# Side-chain replacements in a minibinder against a YfiR family protein

The target was a YfiR family protein from Bacteroidota.

Target sequence: MLMYTLFKSMNNGRGILSACLMSLALLLSLGSRAQDKNYTVYANIIYRFTKYVDWPGSKKTGDFVIGIVGDSPLYDDLKSFIVNKTVGNQKIVVSKMSTSANAYPCQLLFITEQESGSVKRIAQLTAGEPILIVSESGGMAHRGACINFTTVEEHLKLEINKSNIDQRNLRVASELLELATIIK

Starting binder sequence: MSPAEALREFVAKNPERFKRLAKKMGISPSELQILLYFSFADIDDDDDGDVVERFERAFEKLVEQADEAERR

Folding the sequences together gives this model.
């Protein structure tokens, strides 16, 4: 009776607080997903870019780093997707990067829609570096992105600016170009 | 026939199978079309079979992956 009462009180306080925090975290996670974007699919497609784009030898040592600028569910979806996957002999590392960084040490840099205002500046800062810049906001392939995810009438589309890729000493296979709208 | 043309033909001949897989995976048809294209490209190198048969195998691989994910 006394032991039961103390045990019940301890469980009630801890259990209720823990359950509320987990429920709130789940709701916040669901509410943070961008509408009309399936980041599980984005993660799969981004991994496929690593198979159809060729980096120079200077980027084939150490880890293959995928940088993400801005907050996005893509971070967790990419980390889950790339478990036990490599690019050639390189381990894949997903890293959060600041929009205000002075350098972007990575092979692929994903810039979220919320940070799309930084695409042009980051593209200029990294000009000529063999970094595949990927964006998810319309018009960004004209502003320095290499590949842009867009949705047209509920259809996922890829936009590719081959000139931006070539200027970064990257090569893109025709198989990837066939899926995309080519941006000049 | 190009891979892109073969993909369009496969989808046109298999509309209900395609829609069912997309719904099962929780993705749009356009998303599945892109994923199917990449699955086909992965099989292409050593397969001298018909392009349509290669898409069939790529499609069934996605079905197996979706079934495995449901069991988890």
């Amino acid at each position: 009776m006394l032991m039961y009462t103390l045990f019940k009180s301890m469980n009630n306080g801890r259990g209720i607080l823990s359950a509320c925090l987990m429920s709130l975290a789940l709701l916040l996670s669901l509410g943070s997903r961008a509408q009309d974007k399936n980041y599980t699919v984005y993660a799969n497609i981004i991994y496929r870019f690593t198979k159809y784009v060729d980096w120079p030898g200077s980027k084939k040592t150490g880890d293959f780093v995928i940088g993400i600028v801005g907050d996005s569910p893509l971070y967790d979806d990419l980390k889950s997707f790339i478990v036990n996957k490599t690019v050639g002999n390189q381990k894949i590392v997903v890293s959060k990067m600041s929009t205000s960084a002075n350098a972007y040490p990575c092979q692929l840099l994903f810039i979220t829609e919320q940070e799309s205002g930084s695409v042009k500046r980051i593209a200029q800062l990294t000009a000529g570096e063999p970094i595949l810049i990927v964006s998810e906001s319309g018009g960004m392939a004209h502003r320095g992105a290499c590949i842009n995810f867009t949705t047209v009438e509920e259809h996922l589309k890829l936009e590719i600016n081959k000139s931006n890729i070539d200027q970064r000493n990257l090569r893109v296979a025709s198989e990837l170009l066939e899926l995309a709208t080519i941006i000049k | 026939m190009s891979p892109a043309e073969a993909l369009r033909e496969f989808v046109a001949k298999n509309p209900e199978r395609f829609k069912r897989l997309a719904k099962k995976m929780g993705i749009s048809p356009s998303e599945l079309q892109i994923l199917l294209y990449f699955s086909f490209a992965d099989i292409d190198d050593d397969d001298d079979g018909d392009v349509v048969e290669r898409f069939e195998r790529a499609f069934e691989k996605l079905v197996e992956q979706a079934d495995e994910a449901e069991r988890r």

All structures and binding outcomes below were computed, and none was measured.

1. The first design changed binder S to D at position 39 and D to E at position 42, both in helix 3. S39 had no lasting target contact, while D42 formed a salt bridge with target R48. Relative to the starting binder, the pair strengthened the predicted interaction, and this became the working design. Both new residues formed salt bridges with target R48, and E42 also lay against target R48 and K51. Added negative charge and longer reach probably suited this basic patch, though neither replacement was tested alone.

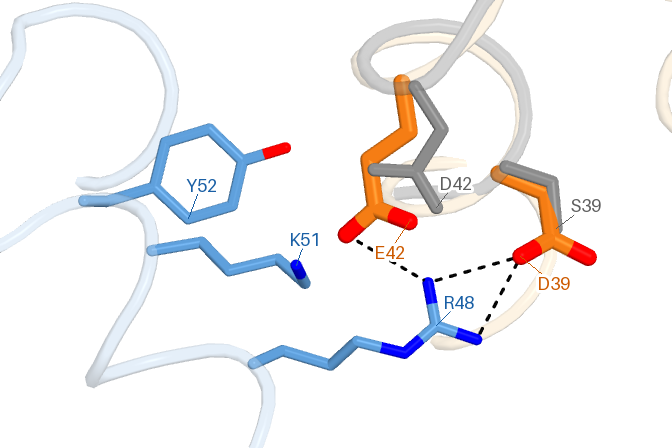
S39D and D42E with target R48, K51 and Y52; old side chains are gray, new ones orange and target residues blue. Here and below, any dashes link polar atoms that lie close in one sampled model; the text follows the consensus of the predictions, so the two can differ.

2. This design changed I to T at loop position 27, Y to E at position 37 and E to K at position 42. I27 had touched target V41, Y37 had contacted target E175, E178 and L179, and E42 had met target R48 and K51. Predicted binding was greatly diminished. The binder could not be placed reliably, but like charges may have repelled at positions 37 and 42.

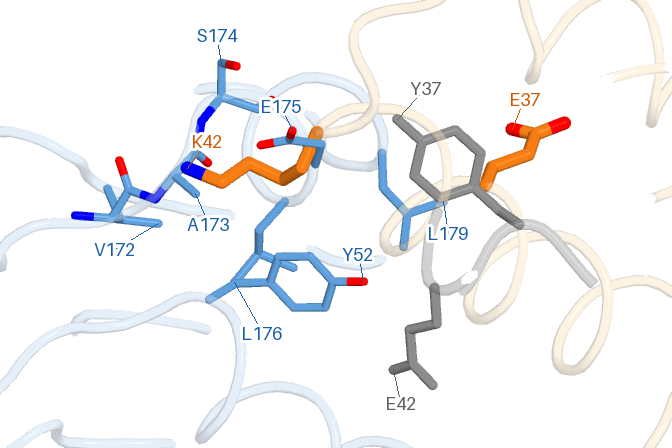
Y37E and E42K overlaid on the earlier pose, near target Y52, E175, L176 and L179.

3. Helix 3 received E to Q at position 31, F to D at position 38 and A to P at position 41. E31 had rested on target V41 and L156, F38 sat among target I45, R48, Y52, L176 and L179, and A41 grazed target Y52. Against the working design, the variant ranked far lower for predicted binding. No dependable pose emerged. A charge in a largely hydrophobic pocket and a helix-disrupting proline were both plausible causes.

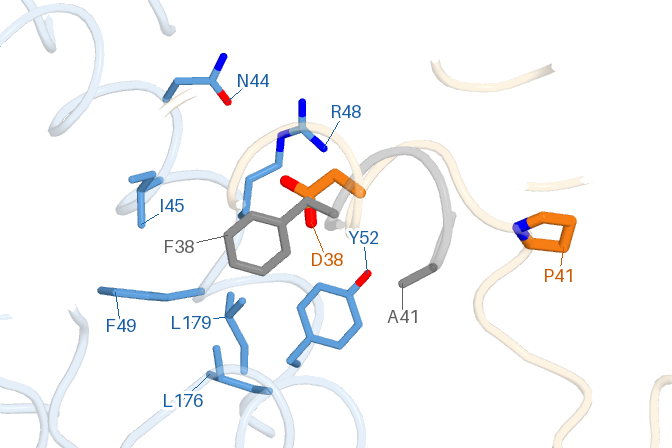
F38D and A41P overlaid on the earlier pose, near target I45, R48, Y52, L176 and L179.

4. The replacements were L to A at position 35 and F to Y at position 38. L35 had leaned on target N44, and F38 occupied the pocket. Relative to the working design, the modelled interaction was much weaker. The binding geometry was uncertain; alanine may have sacrificed packing, or the pocket may have lacked room for a hydroxyl.

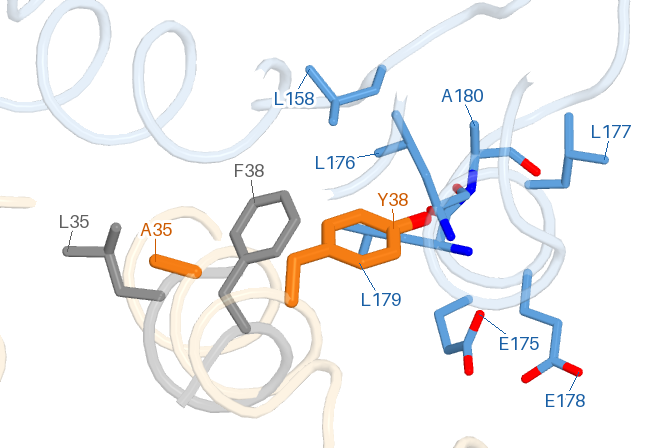
L35A and F38Y overlaid on the earlier pose, with target L158 and E175 through A180.

5. Helix 1 received P to N at position 3 and A to V at position 4, where neither original residue had consistently reached the target. Predicted binding was enhanced, and both replacements were kept. V4 packed against target E178 and N3 brushed it, while binder I34 lost contact with target L179. The larger valine may have extended the interface, although removing proline could also have mattered.

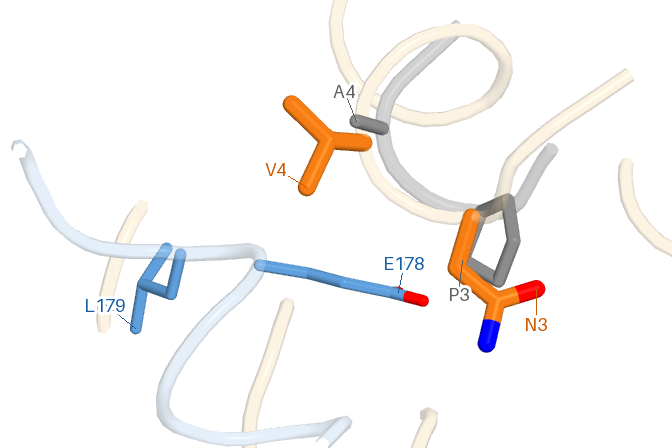
P3N and A4V with target E178 and L179.

6. This design changed Y to S at position 37 and A to L at position 41. Y37 had packed against target E175 and L179 and hydrogen-bonded to the E175 backbone, while A41 only skimmed target Y52. Benchmarked against the working design, it ranked far lower for computed binding. The binder shifted, with S37 touching only target L179 and L41 meeting target Y52, E175 and L179. Leucine's new contacts apparently could not offset losing the tyrosine.

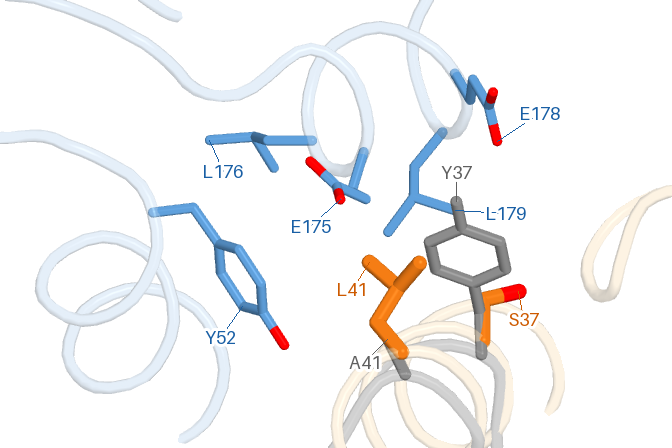
Y37S and A41L with target Y52, E175, L176, E178 and L179.

7. The replacements were E to D at position 31, which had contacted target V41 and L156, and F to I at position 38, in the pocket. They made the predicted interaction much weaker than the working design's. No reliable placement was found. Aspartate may have been too short, or branched isoleucine a poor substitute for a flat ring.

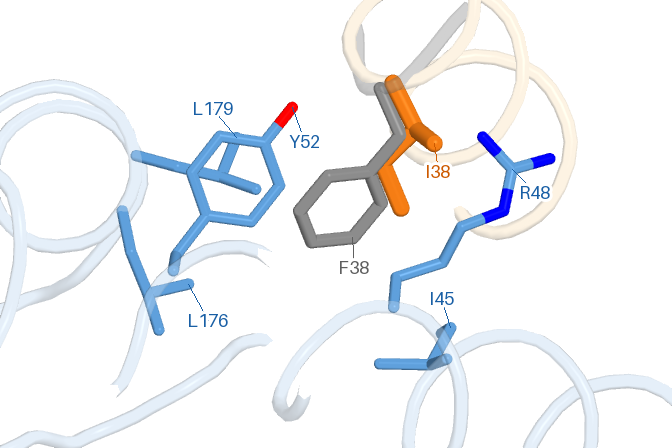
F38I overlaid on the earlier pose, with target I45, R48, Y52, L176 and L179.

8. A single replacement, Y to K at position 37, altered the residue lying against target E175 and L179. Modelled binding was sharply diminished. The pose moved, and K37 retained only target L179. Binder F38 gained target L158, but V4 lost target E178 and E42 lost its salt bridge with target R48. The tyrosine's ring and its hydrogen bond to the target backbone probably helped orient the whole binder.

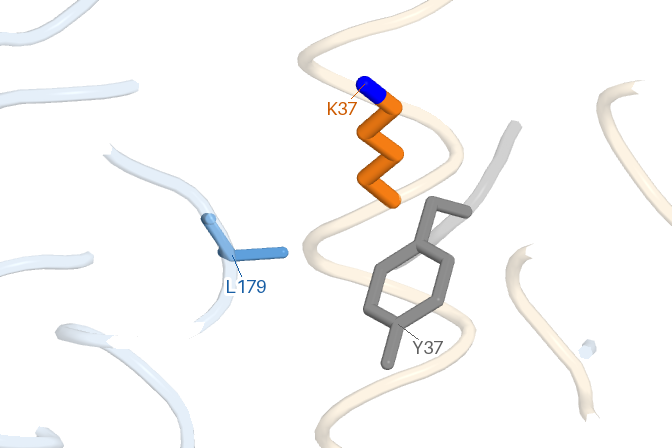
Y37K with target L179, the old binder overlaid on the new pose.

9. This design changed V to I at position 4 and S to R at position 30. V4 had touched target E178, while S30, in helix 3, touched target H155 and hydrogen-bonded to the backbone of target L156. The variant ranked below the working design for predicted binding. Those contacts survived, and R30 added packing on target L156 and a hydrogen bond to the backbone of target L179, a residue that binder I34 also regained. The contacts did not explain the decline.

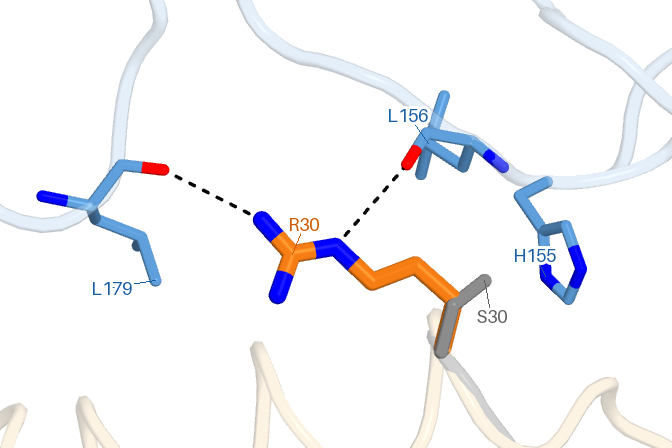
S30R with target H155, L156 and L179, the old binder overlaid on the new pose.

10. The replacements were N to I at position 3, Y to F at position 37 and F to T at position 38. N3 had grazed target E178, Y37 engaged target E175 and L179, and F38 filled the pocket. The computed interaction became far weaker than the working design's. The pose was uncertain, but losing the tyrosine hydroxyl or the ring in the pocket could have been responsible.

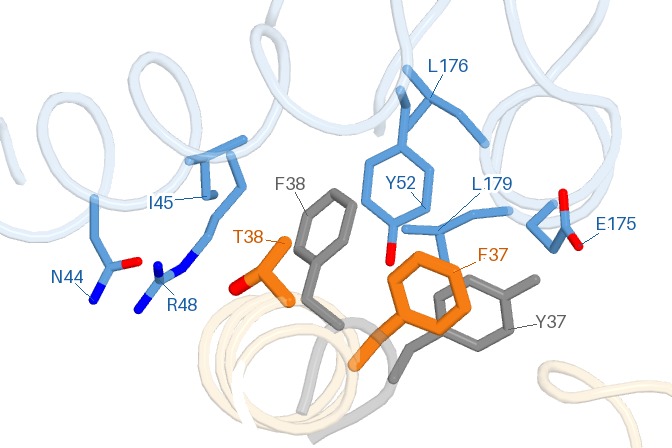
Y37F and F38T with target I45, R48, Y52, E175, L176 and L179.

11. Helix 2 received A to I at position 22, which had no persistent target contact. Predicted binding was enhanced, and the replacement was carried forward. I22 also stayed clear of the target, but binder A41 now packed against target Y52 and binder E42 hydrogen-bonded to it. The effect was presumably indirect, perhaps through packing within the binder.

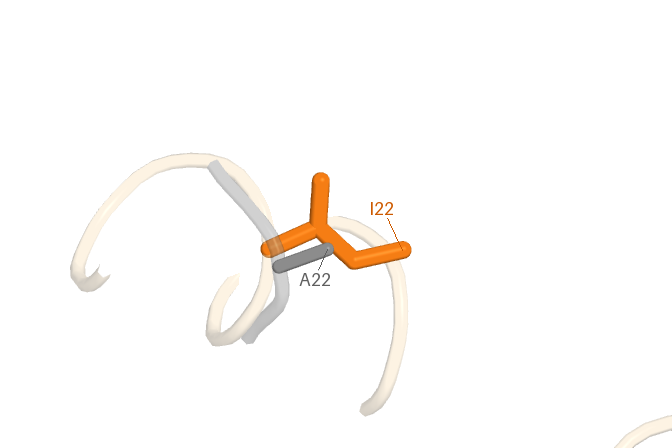
A22I, with no target residue near enough to be drawn.

12. This design changed L to Y at position 35 and E to G at position 42. L35 had touched target N44, while E42 formed salt bridges with target R48 and K51 and a hydrogen bond with target Y52. Against the working design, it ranked far lower for modelled binding. Y35 reached target V41 and N44, and binder A41 gained target E175, but G42 merely brushed target Y52. Losing the glutamate's polar network, along with glycine's flexibility, likely outweighed the added packing.

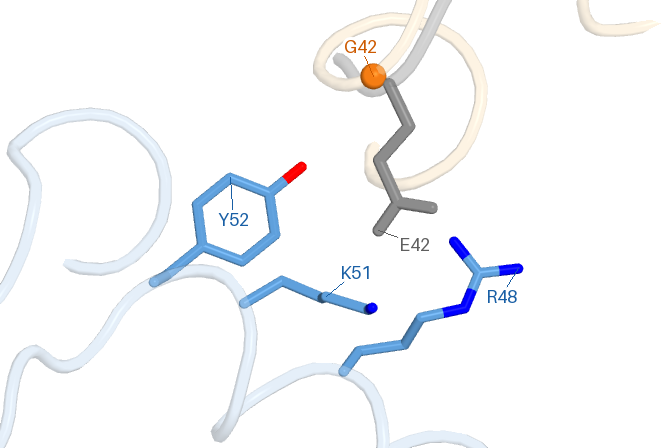
E42G with target R48, K51 and Y52.

13. The replacements were V to H at position 4, which had touched target E178, and E to F at position 42, which had engaged target R48, K51 and Y52. Relative to the working design, the predicted interaction was much weaker. H4 made no lasting contact, and F42 lay on target K51 and Y52 without salt bridges. These losses probably mattered more than binder F38's new packing on target F49 and backbone hydrogen bond to target Y52.

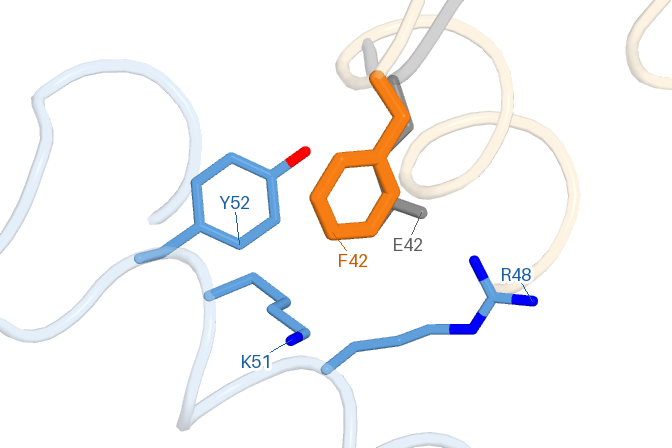
E42F with target R48, K51 and Y52.

14. Helix 3 received S to N at position 30, I to W at position 34 and Y to A at position 37. S30 had contacted target H155 and L156; I34, target I45, L156 and L179; and Y37, target E175 and L179. Computed binding was greatly diminished. N30 kept the serine's partners and W34 spread over target L156 to L158 and L179, but A37 reached only target L179. Binder E31 lost target L156, and binder E42 lost target R48. The missing tyrosine was a likely cause, possibly compounded by tryptophan's bulk.

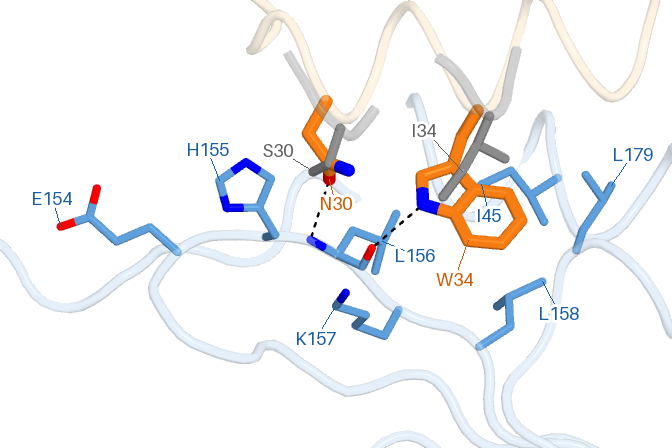
S30N and I34W with target I45, E154 through L158, and L179.

15. This design changed S to T at position 2, A to L at position 41 and G to E at position 49. Loop residues S2 and G49 had no stable target contacts, while A41 rested on target Y52. The variant ranked higher for predicted binding and became the working design. L41 spanned target Y52 and E175, T2 grazed target E178, and E49 remained unengaged. With binder Y37 present, unlike in design 6, leucine may have added useful packing, though its contribution was not isolated.

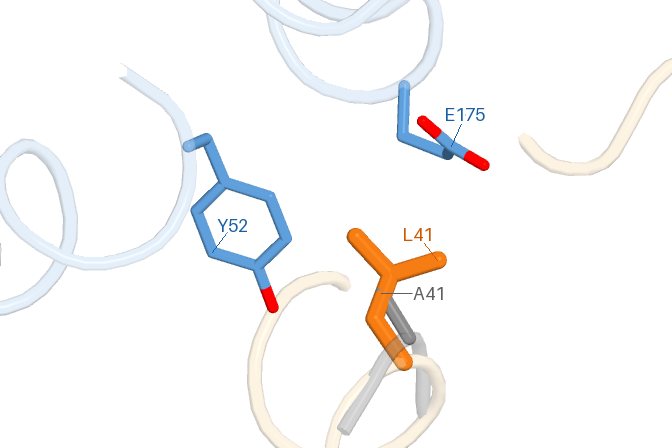
A41L with target Y52 and E175.

16. The replacements were E to Q at position 31, which had touched target V41 and L156, and Y to S at position 37, which had engaged target E175 and L179. They made the modelled interaction far weaker than the working design's. No trustworthy pose resulted. Removing the tyrosine again offered an explanation, although the glutamine could have contributed.

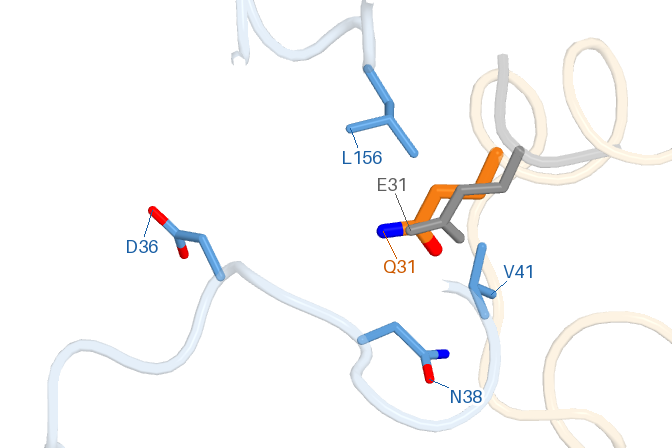
E31Q with target D36, N38, V41 and L156.

Design 15 was the best overall, carrying S2T, P3N, A4V, A22I, S39D, A41L, D42E and G49E. It ranked far above the starting binder for predicted binding, and its interface was modelled with confidence.

Final binder sequence: MTNVEALREFVAKNPERFKRLIKKMGISPSELQILLYFDFLEIDDDDDEDVVERFERAFEKLVEQADEAERR

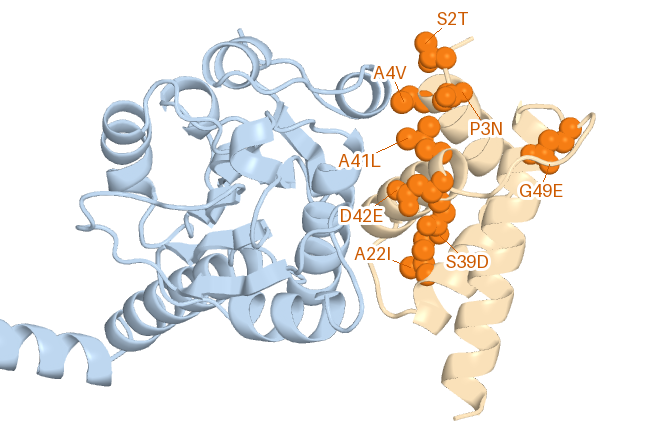
The final complex, with the target pale blue, the binder pale orange and side chains differing from the start as orange spheres.

The predictions favored an interface carried by binder helix 3. At its center were phenylalanine at position 38, among target R48, Y52, L176 and L179, and tyrosine at position 37, hydrogen-bonded to the target E175 backbone. Acidic side chains at positions 39 and 42 met target R48, with glutamate 42 also reaching target K51 and Y52. Aliphatic residues at binder positions 4, 34, 35 and 41 supplied surrounding packing, S30 and E31 engaged the target strand at L156, and I22 appeared to help indirectly. The predictions disfavored replacing Y37 or F38, removing the acid at position 42, and placing proline or glycine in helix 3, although among these only a Y37 replacement was tested alone. Designs with bulkier residues at positions 30 or 34 gained contacts yet ranked lower.